Engineer: The target is a transcription factor zinc-finger domain-containing protein from unclassified Elusimicrobiota, possibly just one domain of it: MAHCPKCRVIELEEFDSEKGIKLDQCPECGGRWFDMGELEKSSAHPEKVAQAKIDGPLRPRETDRNCPRCDRAMLNAGFISEFLRADLCQDGHGLWLDKHELHLVDKLLAE

The starting nanobody, numbered sequentially like the target, is: QVQLVESGGRLVQTGGSLRLSCAASGDVDSINLMGWFRQAPGKEREFVAAIFLDDGETYYADSVAGRFTISRDNAKNTVALQMNSLKPEDTAIYYCAAGVRIQSVVWKTYWGQGTQVTVSS

This is the structural model for those sequences.
């Protein structure tokens, strides 16, 4: 069972996003887990997400938040901007965004 | 180039209030968003609040939601952080930050020097 990296004991719930992509969300804090590739599919601008990934992580640091797929500690890093911090699985399973980070992604990628 | 100067940090009692201010200068027309981060002793710098300068939309970290309010004064290119119901856990150096979009997905962040907030029991 996949657990919320932030709330730890709370299980993630699958839901259908507005883009028709099945995503995992914490019912307590509202953060979301994106398996590899899902952030791109969830974005109106998948090429912008891909370009941001090529730029790489900003000020990365290890965190006590664990990947919901492999349970290893993740890497907290700026993504697109220092205002947007994500938790990245070091084995490439995906990334976690807190609730407020979800709203920032849309604003930072908008033209 | 953008320069940011914070002010207003001081010692306050638990339950008290404090207002921080950040003045931007230089290429201020290029700034897309402004916000506040904080760093407590022995901890990583963390996001506190942000405001987009085009539409005024605001964002808050869960730990401060409902207690802190970010606002801006367009005429003075300043943002303020009103901090209410302060707790000892809010003790930190507070940094003003400005985000500038360089290209479609390329952002640059400018940082102030920080202002110390200490909340005593």
């Amino acid at each position: 069972m996949a657990h919320c990296p932030k709330c730890r004991v709370i299980e993630l719930e699958e839901f259908d996003s507005e883009k028709g992509i099945k995503l995992d969300q914490c019912p307590e804090c509202g953060g979301r887990w994106f398996d590899m590739g899902e952030l791109e599919k969830s974005s109106a601008h998948p090429e912008k997400v891909a370009q941001a990934k090529i730029d790489g992580p900003l000020r990365p640091r290890e965190t006590d938040r664990n990947c919901p797929r492999c349970d290893r500690a993740m890497l907290n890093a700026g993504f697109i901007s220092e205002f947007l911090r994500a938790d990245l699985c070091q084995d490439g399973h995906g990334l976690w965004l807190d609730k407020h980070e979800l709203h920032l992604v849309d604003k930072l990628l908008a033209e | 180039q953008v320069q940011l100067v914070e002010s207003g940090g001081r010692l306050v009692q638990t339950g008290g209030s404090l207002r921080l201010s950040c003045a931007a200068s230089g290429d201020v027309d290029s700034i897309n968003l402004m916000g506040w981060f904080r760093q407590a002793p022995g901890k990583e710098r963390e996001f506190v609040a942000a405001i987009f300068l085009d539409d005024g939309e605001t964002y808050y970290a869960d730990s401060v939601a409902g207690r802190f309010t970010i606002s801006r004064d367009n005429a003075k290119n300043t943002v303020a952080l009103q901090m209410n119901s302060l707790k000892p856990e809010d003790t930190a150096i507070y940094y003003c930050a400005a985000g500038v979009r360089i290209q479609s997905v390329v952002w640059k962040t400018y940082w102030g020097q920080g202002t110390q907030v200490t909340v005593s029991s």

Analyst: Every structure and every effect on binding here is a computed prediction, not a measurement.

Engineer: If the starting nanobody acquires D55F and A97Y, which way does binding move?

Analyst: Sharply downward, most likely, with no reliable pose. In the parent sequence, D55 in CDR2 forms a salt bridge with target K107, and A97 in CDR3 rests against target F83. Phenylalanine cannot pair with the lysine's charge, and tyrosine may be too large for alanine's space. Either could be responsible.

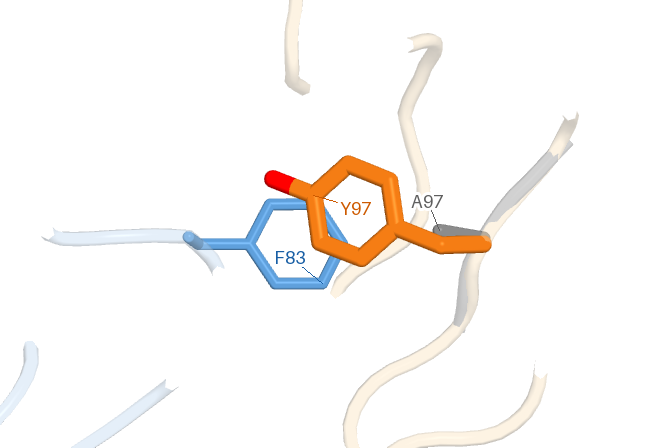
A97Y laid onto the parent sequence's pose near target F83, with the old side chain gray, the new one orange and target residues blue. Dashes in these pictures mark polar contacts in a single prediction; some don't hold up in repeat predictions, and the text doesn't count them.

Engineer: Is a D54R and W107Y variant going to bind worse?

Analyst: No, better, by prediction, and it becomes the parent sequence. Binder Y107 keeps tryptophan's packing on target I80, S81 and L108, and adds hydrogen bonds to the backbones of I80 and L108. Binder position 54 trades a salt bridge with target K107 for a faint touch on E111, while binder L33 and F47 gain packing on target L108 and F83. Tyrosine may seat the loop better, though the mutations share the credit.

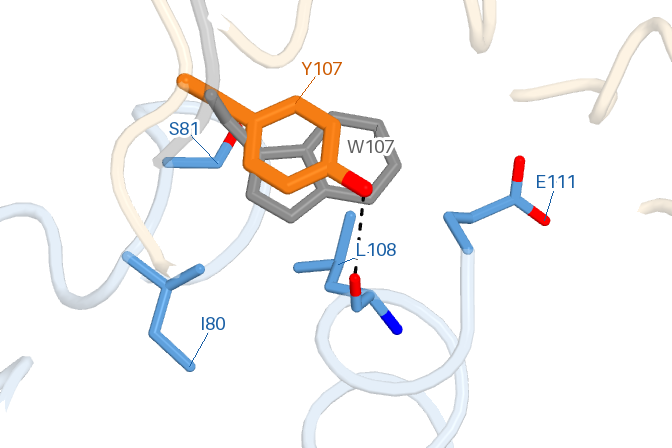
W107Y with target I80, S81, L108 and E111.

Engineer: What consequence do L33N, F52N and R54Q have?

Analyst: Predicted binding becomes far weaker, and the model cannot place the binder confidently. Its L33, in CDR1, covered target F83 and L108, and its F52, in CDR2, lay across target L104, K107, L108 and E111. Small polar asparagines probably suit that largely hydrophobic surface poorly. Binder R54 had little contact to lose.

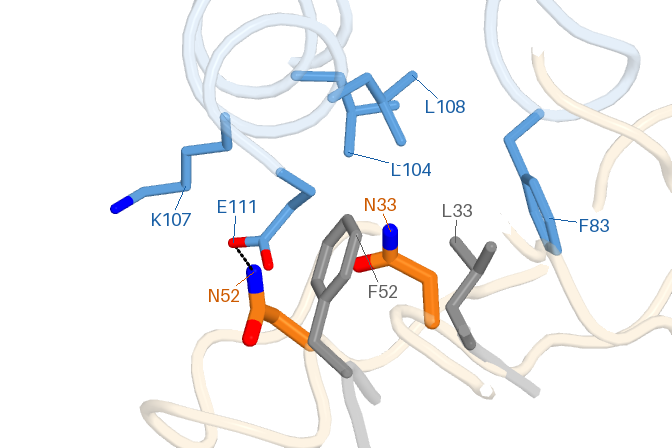
F52N and L33N with target F83, L104, K107, L108 and E111.

Engineer: Summarise the effect of N32S with S104P.

Analyst: Essentially unaltered binding is expected, so the parent sequence stays. Binder position 32 loses a marginal contact with target E111, and P104 only grazes target K48, as serine did, along with L109. Both positions seem peripheral.

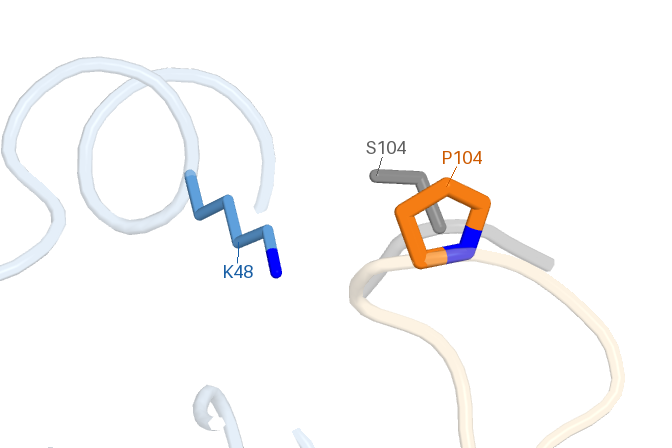
S104P with target K48.

Engineer: Suppose the parent sequence takes N32S, V106R and K108E. Where does binding go?

Analyst: Upward, most likely, and all three are carried forward. Binder V106 only brushed target D55 and I80. Arginine packs on target D55 and L58 and hydrogen-bonds to the backbones of D55 and G56, a job suited to its long reach and several donors. It is the likeliest contributor, since binder S32 hardly meets the target and E108 makes no lasting contact.

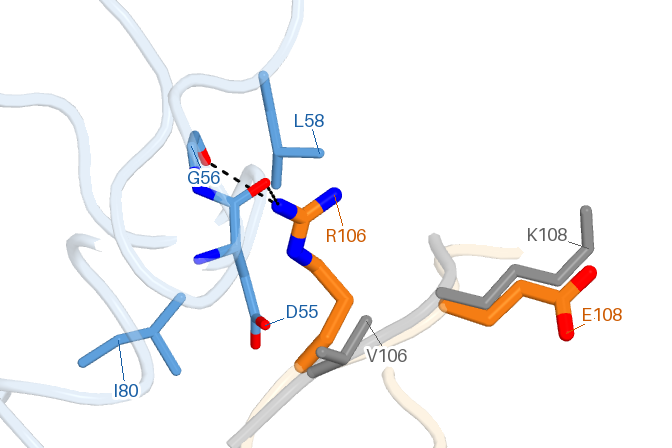
V106R and K108E with target D55, G56, L58 and I80.

Engineer: Will D29F with S104P bind worse?

Analyst: No, about equally in the prediction, and neither is kept. Binder position 29 has no stable contact as either residue. Proline at binder 104 merely swaps light touches on target Q51 and D55 for one on K48.

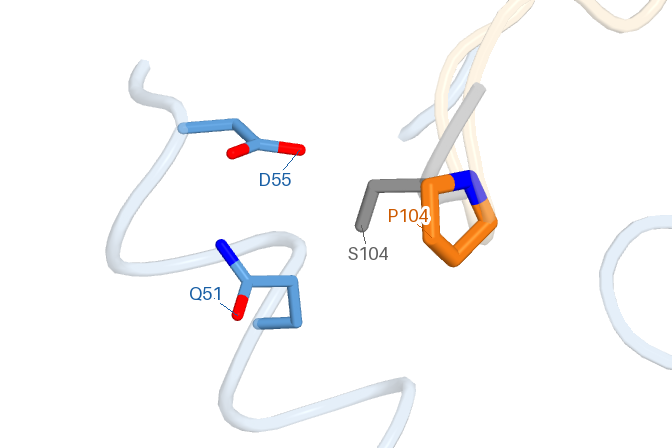
S104P with target Q51 and D55.

Engineer: What do D55N, V105D and T109G do to binding?

Analyst: It is predicted to become much weaker, without a dependable pose. Binder V105 sat among target K48, Q51, A52 and L109, where aspartate would put a charge near nonpolar groups and target D55. The binder also gives up the charge that paired with target K107 and the threonine that packed on target E82. These losses cannot be separated.

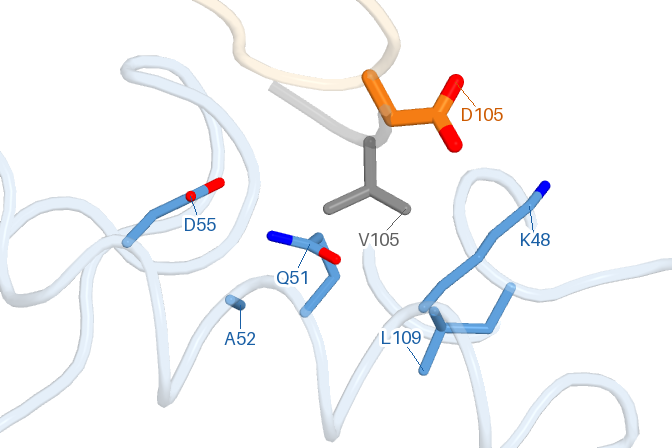
V105D with target K48, Q51, A52, D55 and L109.

Engineer: Sum up F52D, E57N and R106V.

Analyst: Greatly reduced binding, as modelled. Binder D52 gains a salt bridge with target K107 but loses phenylalanine's packing on L104, L108 and E111. Binder N57 gives up glutamate's bridge to that same lysine, and V106 loses arginine's backbone hydrogen bonds. One new charge pair apparently cannot repay all that.

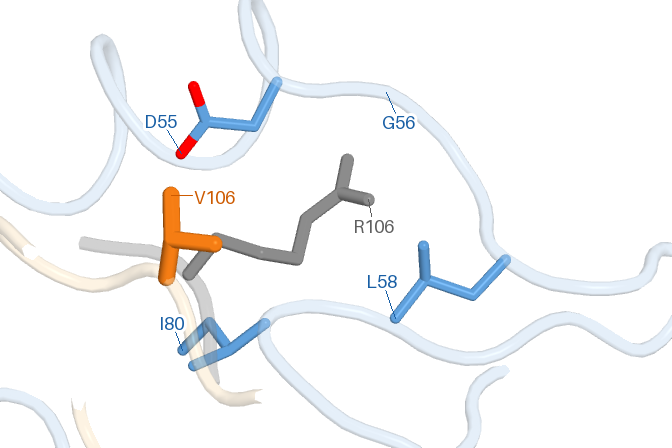
R106V with target D55, G56, L58 and I80.

Engineer: With Q103T and V105T, which direction does binding take?

Analyst: Upward, most likely, making this the parent sequence. Threonine is shaped like valine, so binder T105 retains the packing on target K48, Q51, A52 and L109, while its hydroxyl adds a hydrogen bond to target D55. That plausibly explains the gain, although binder T103 also begins to brush target D55, and binder R101 now packs on target E111.

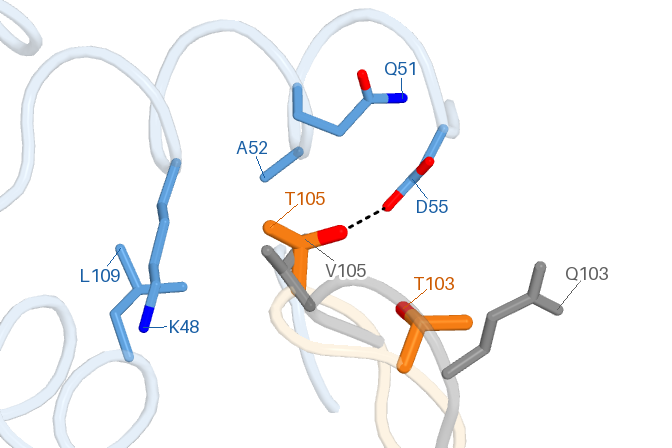
V105T and Q103T with target K48, Q51, A52, D55 and L109.

Engineer: Does R101Q with S104N bind worse?

Analyst: No, the prediction is about level, and the parent sequence stands. Binder Q101 still packs on target E111. It loses arginine's hydrogen bonds to the backbones of target L108 and E111, but also removes a positive charge near target K48, so the effects may cancel. Binder position 104 remains marginal.

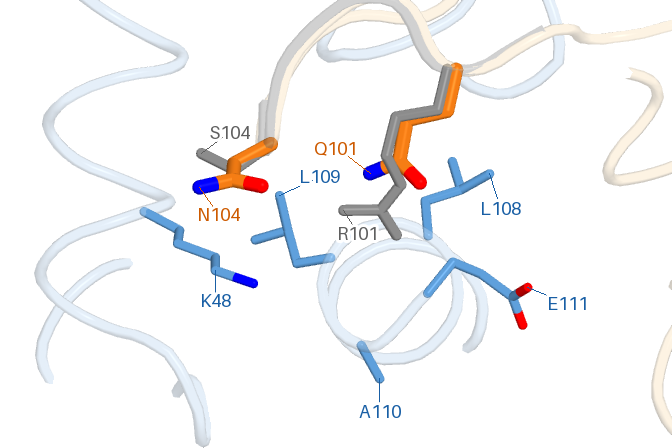
R101Q and S104N with target K48, L108, L109, A110 and E111.

Engineer: What follows from F52Y and T109N?

Analyst: Computed binding becomes weaker. Binder Y52 hydrogen-bonds to target E111 and still meets K107, but leaves L104 and L108. The hydroxyl may draw the ring away from the leucines. Binder N109 keeps threonine's contact with target E82 and adds F83, so position 52 is the stronger suspect.

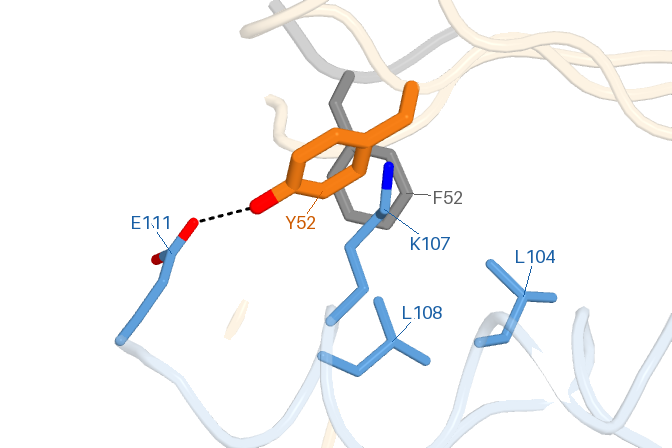
F52Y with target L104, K107, L108 and E111.

Engineer: Summarise L33E, R101L and Y107L.

Analyst: Predicted binding is heavily reduced. Binder L107 keeps the backbone-to-backbone hydrogen bond with target I80, but loses tyrosine's packing on I80 and both its interactions with L108. Binder E33 also leaves target L108, despite gaining a hydrogen bond to S81, and binder L101 scarcely reaches target E111. Uncovering that target leucine is a plausible cost.

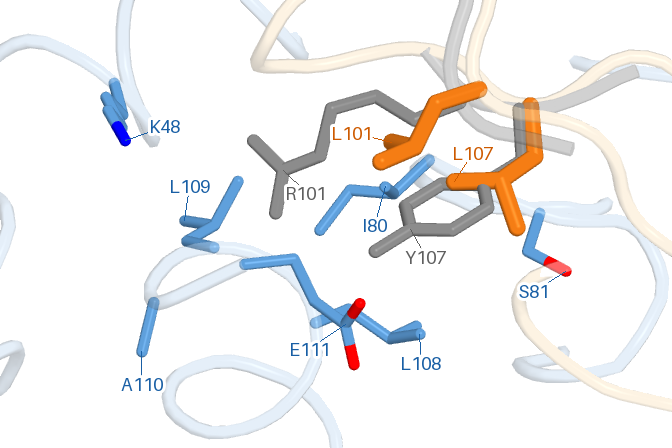
Y107L and R101L with target K48, I80, S81, L108, L109, A110 and E111.

Engineer: If R54S and I102V go in, where does binding move?

Analyst: Probably nowhere; the prediction stays flat, and neither is adopted. Binder R54 has by now formed a salt bridge with target E111, which serine reduces to a faint touch, so that pair seems dispensable. Binder position 102 has no persistent contact either way.

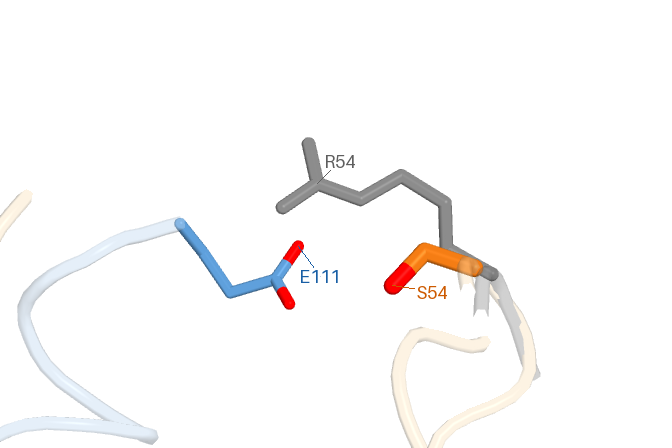
R54S with target E111.

Engineer: Is T105Y with R106N going to bind worse?

Analyst: Yes, worse, by prediction. Binder Y105 still packs on target K48, Q51 and A52, but loses L109 and trades the hydrogen bond to target D55 for packing. Binder N106 seems too short for arginine's bonds to the backbones of target D55 and G56. Both mutations loosen the hold around one aspartate.

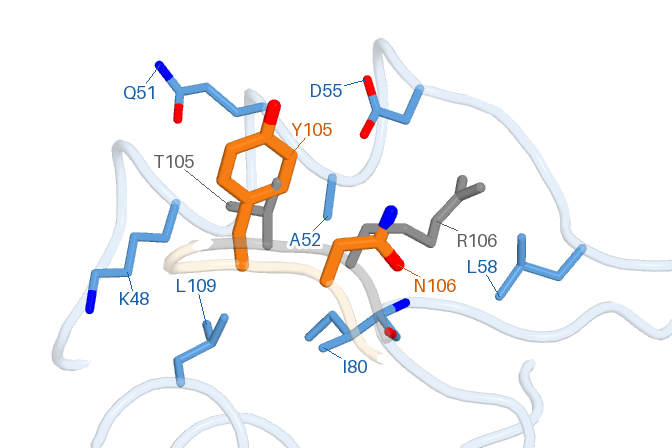
T105Y and R106N with target K48, Q51, A52, D55, L58, I80 and L109.

Engineer: What consequence do A98V, T103M and R106N have?

Analyst: Binding is expected to weaken. Binder position 98 only skims target F83 before and after, and M103 drops a slight contact with target D55. The clearest loss is again at binder 106, where asparagine replaces hydrogen bonds and packing with glancing contacts.

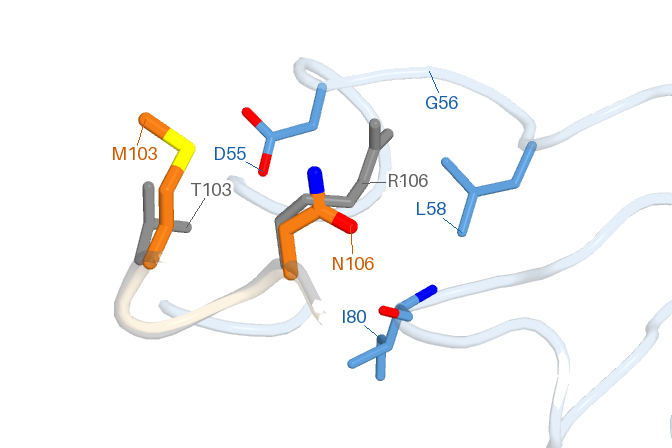
R106N and T103M with target D55, G56, L58 and I80.

Engineer: Give me the upshot of A50G and F52W.

Analyst: Roughly unaltered binding in the model, so the parent sequence remains. Binder G50 loses alanine's contact with target F83. Binder W52 lets go of target E111 but still covers L104, K107 and L108, suggesting that another large, mostly nonpolar ring can serve here.

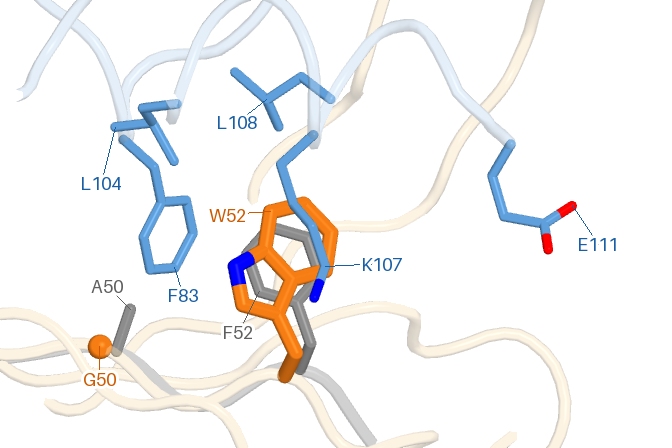
F52W and A50G with target F83, L104, K107, L108 and E111.

Engineer: Which way do F52L and D55Y send binding?

Analyst: Downward, most likely. Binder L52 retains only target K107 from phenylalanine's contacts, so being hydrophobic seems insufficient without the ring's breadth. Binder Y55 also loses the salt bridge to that lysine and finds no steady replacement.

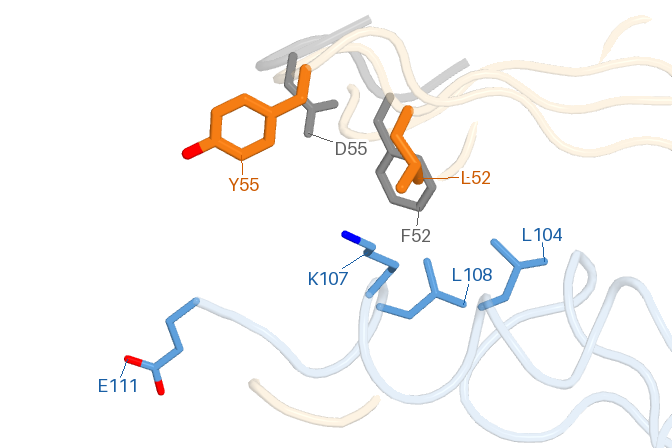
F52L and D55Y with target L104, K107, L108 and E111.

Engineer: Will L33A, R101S and R106L bind worse?

Analyst: Yes, the prediction is worse. Binder A33 hardly reaches target F83 and leaves L108, while binder S101 loses arginine's contacts altogether. Binder L106 still packs on target L58, but its side chain cannot donate hydrogen bonds. All three shorten a contacting side chain, and any could contribute.

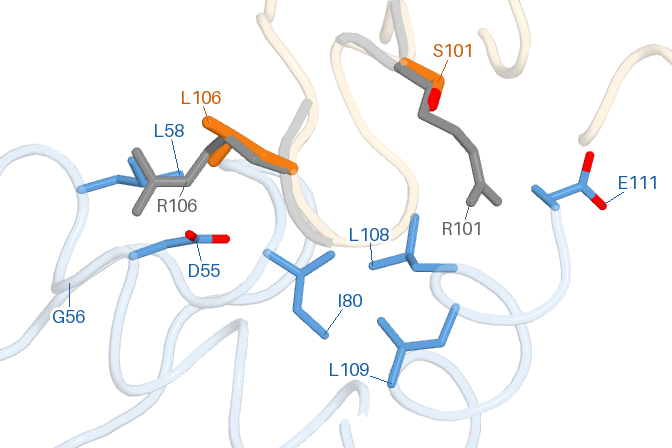
R106L and R101S with target D55, G56, L58, I80, L108, L109 and E111.

Engineer: What do A97P, A98F and T105R mean for binding?

Analyst: It weakens, as computed. Binder R105 forms a salt bridge with target D55 but loses threonine's packing on K48 and L109. Binder positions 97 and 98 meet target F83 much as before, yet binder F47 and W111 lose their contacts with target F83 and E82. The new side chains may shift the fit, though the contacts don't show which matters.

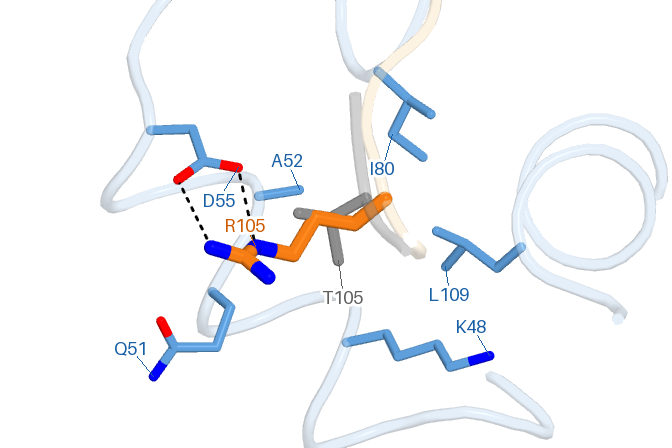
T105R with target K48, Q51, A52, D55, I80 and L109.

Engineer: Which design is best overall?

Analyst: The one carrying N32S, D54R, Q103T, V105T, V106R, W107Y and K108E. It has a confidently modelled interface and is predicted to bind far better than the start: QVQLVESGGRLVQTGGSLRLSCAASGDVDSISLMGWFRQAPGKEREFVAAIFLRDGETYYADSVAGRFTISRDNAKNTVALQMNSLKPEDTAIYYCAAGVRITSTRYETYWGQGTQVTVSS

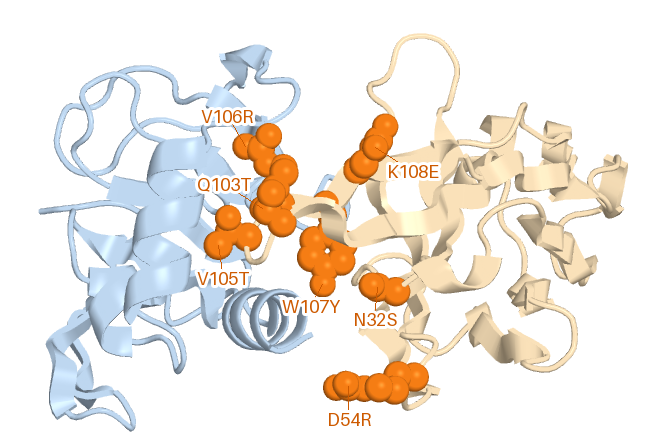
The whole final complex, with the target pale blue, the binder pale orange and side chains that differ from the start as orange spheres.

Engineer: What does this target want from a binder?

Analyst: The predictions favor nonpolar cover over target F83, L104 and L108. That means leucine at binder 33 and phenylalanine, or perhaps tryptophan, at 52. Binder F37, F47 and a small A97 also surround target F83, while binder D55 and E57 supply negative charges for target K107.

In CDR3, they favor side chains that both pack and hydrogen-bond: compact threonine at 105 beside target D55, arginine at 106 reaching the backbones of target D55 and G56, and tyrosine at 107 between target I80 and L108. Binder positions 29, 32, 54, 102 and 104 look tolerant.

Mutations always came in groups, so individual roles are inferences. With that caveat, the predictions argue against small or polar replacements at binder 33 and 52, bulky or charged ones at 105, shortening 106, and giving up broad packing for a single new salt bridge.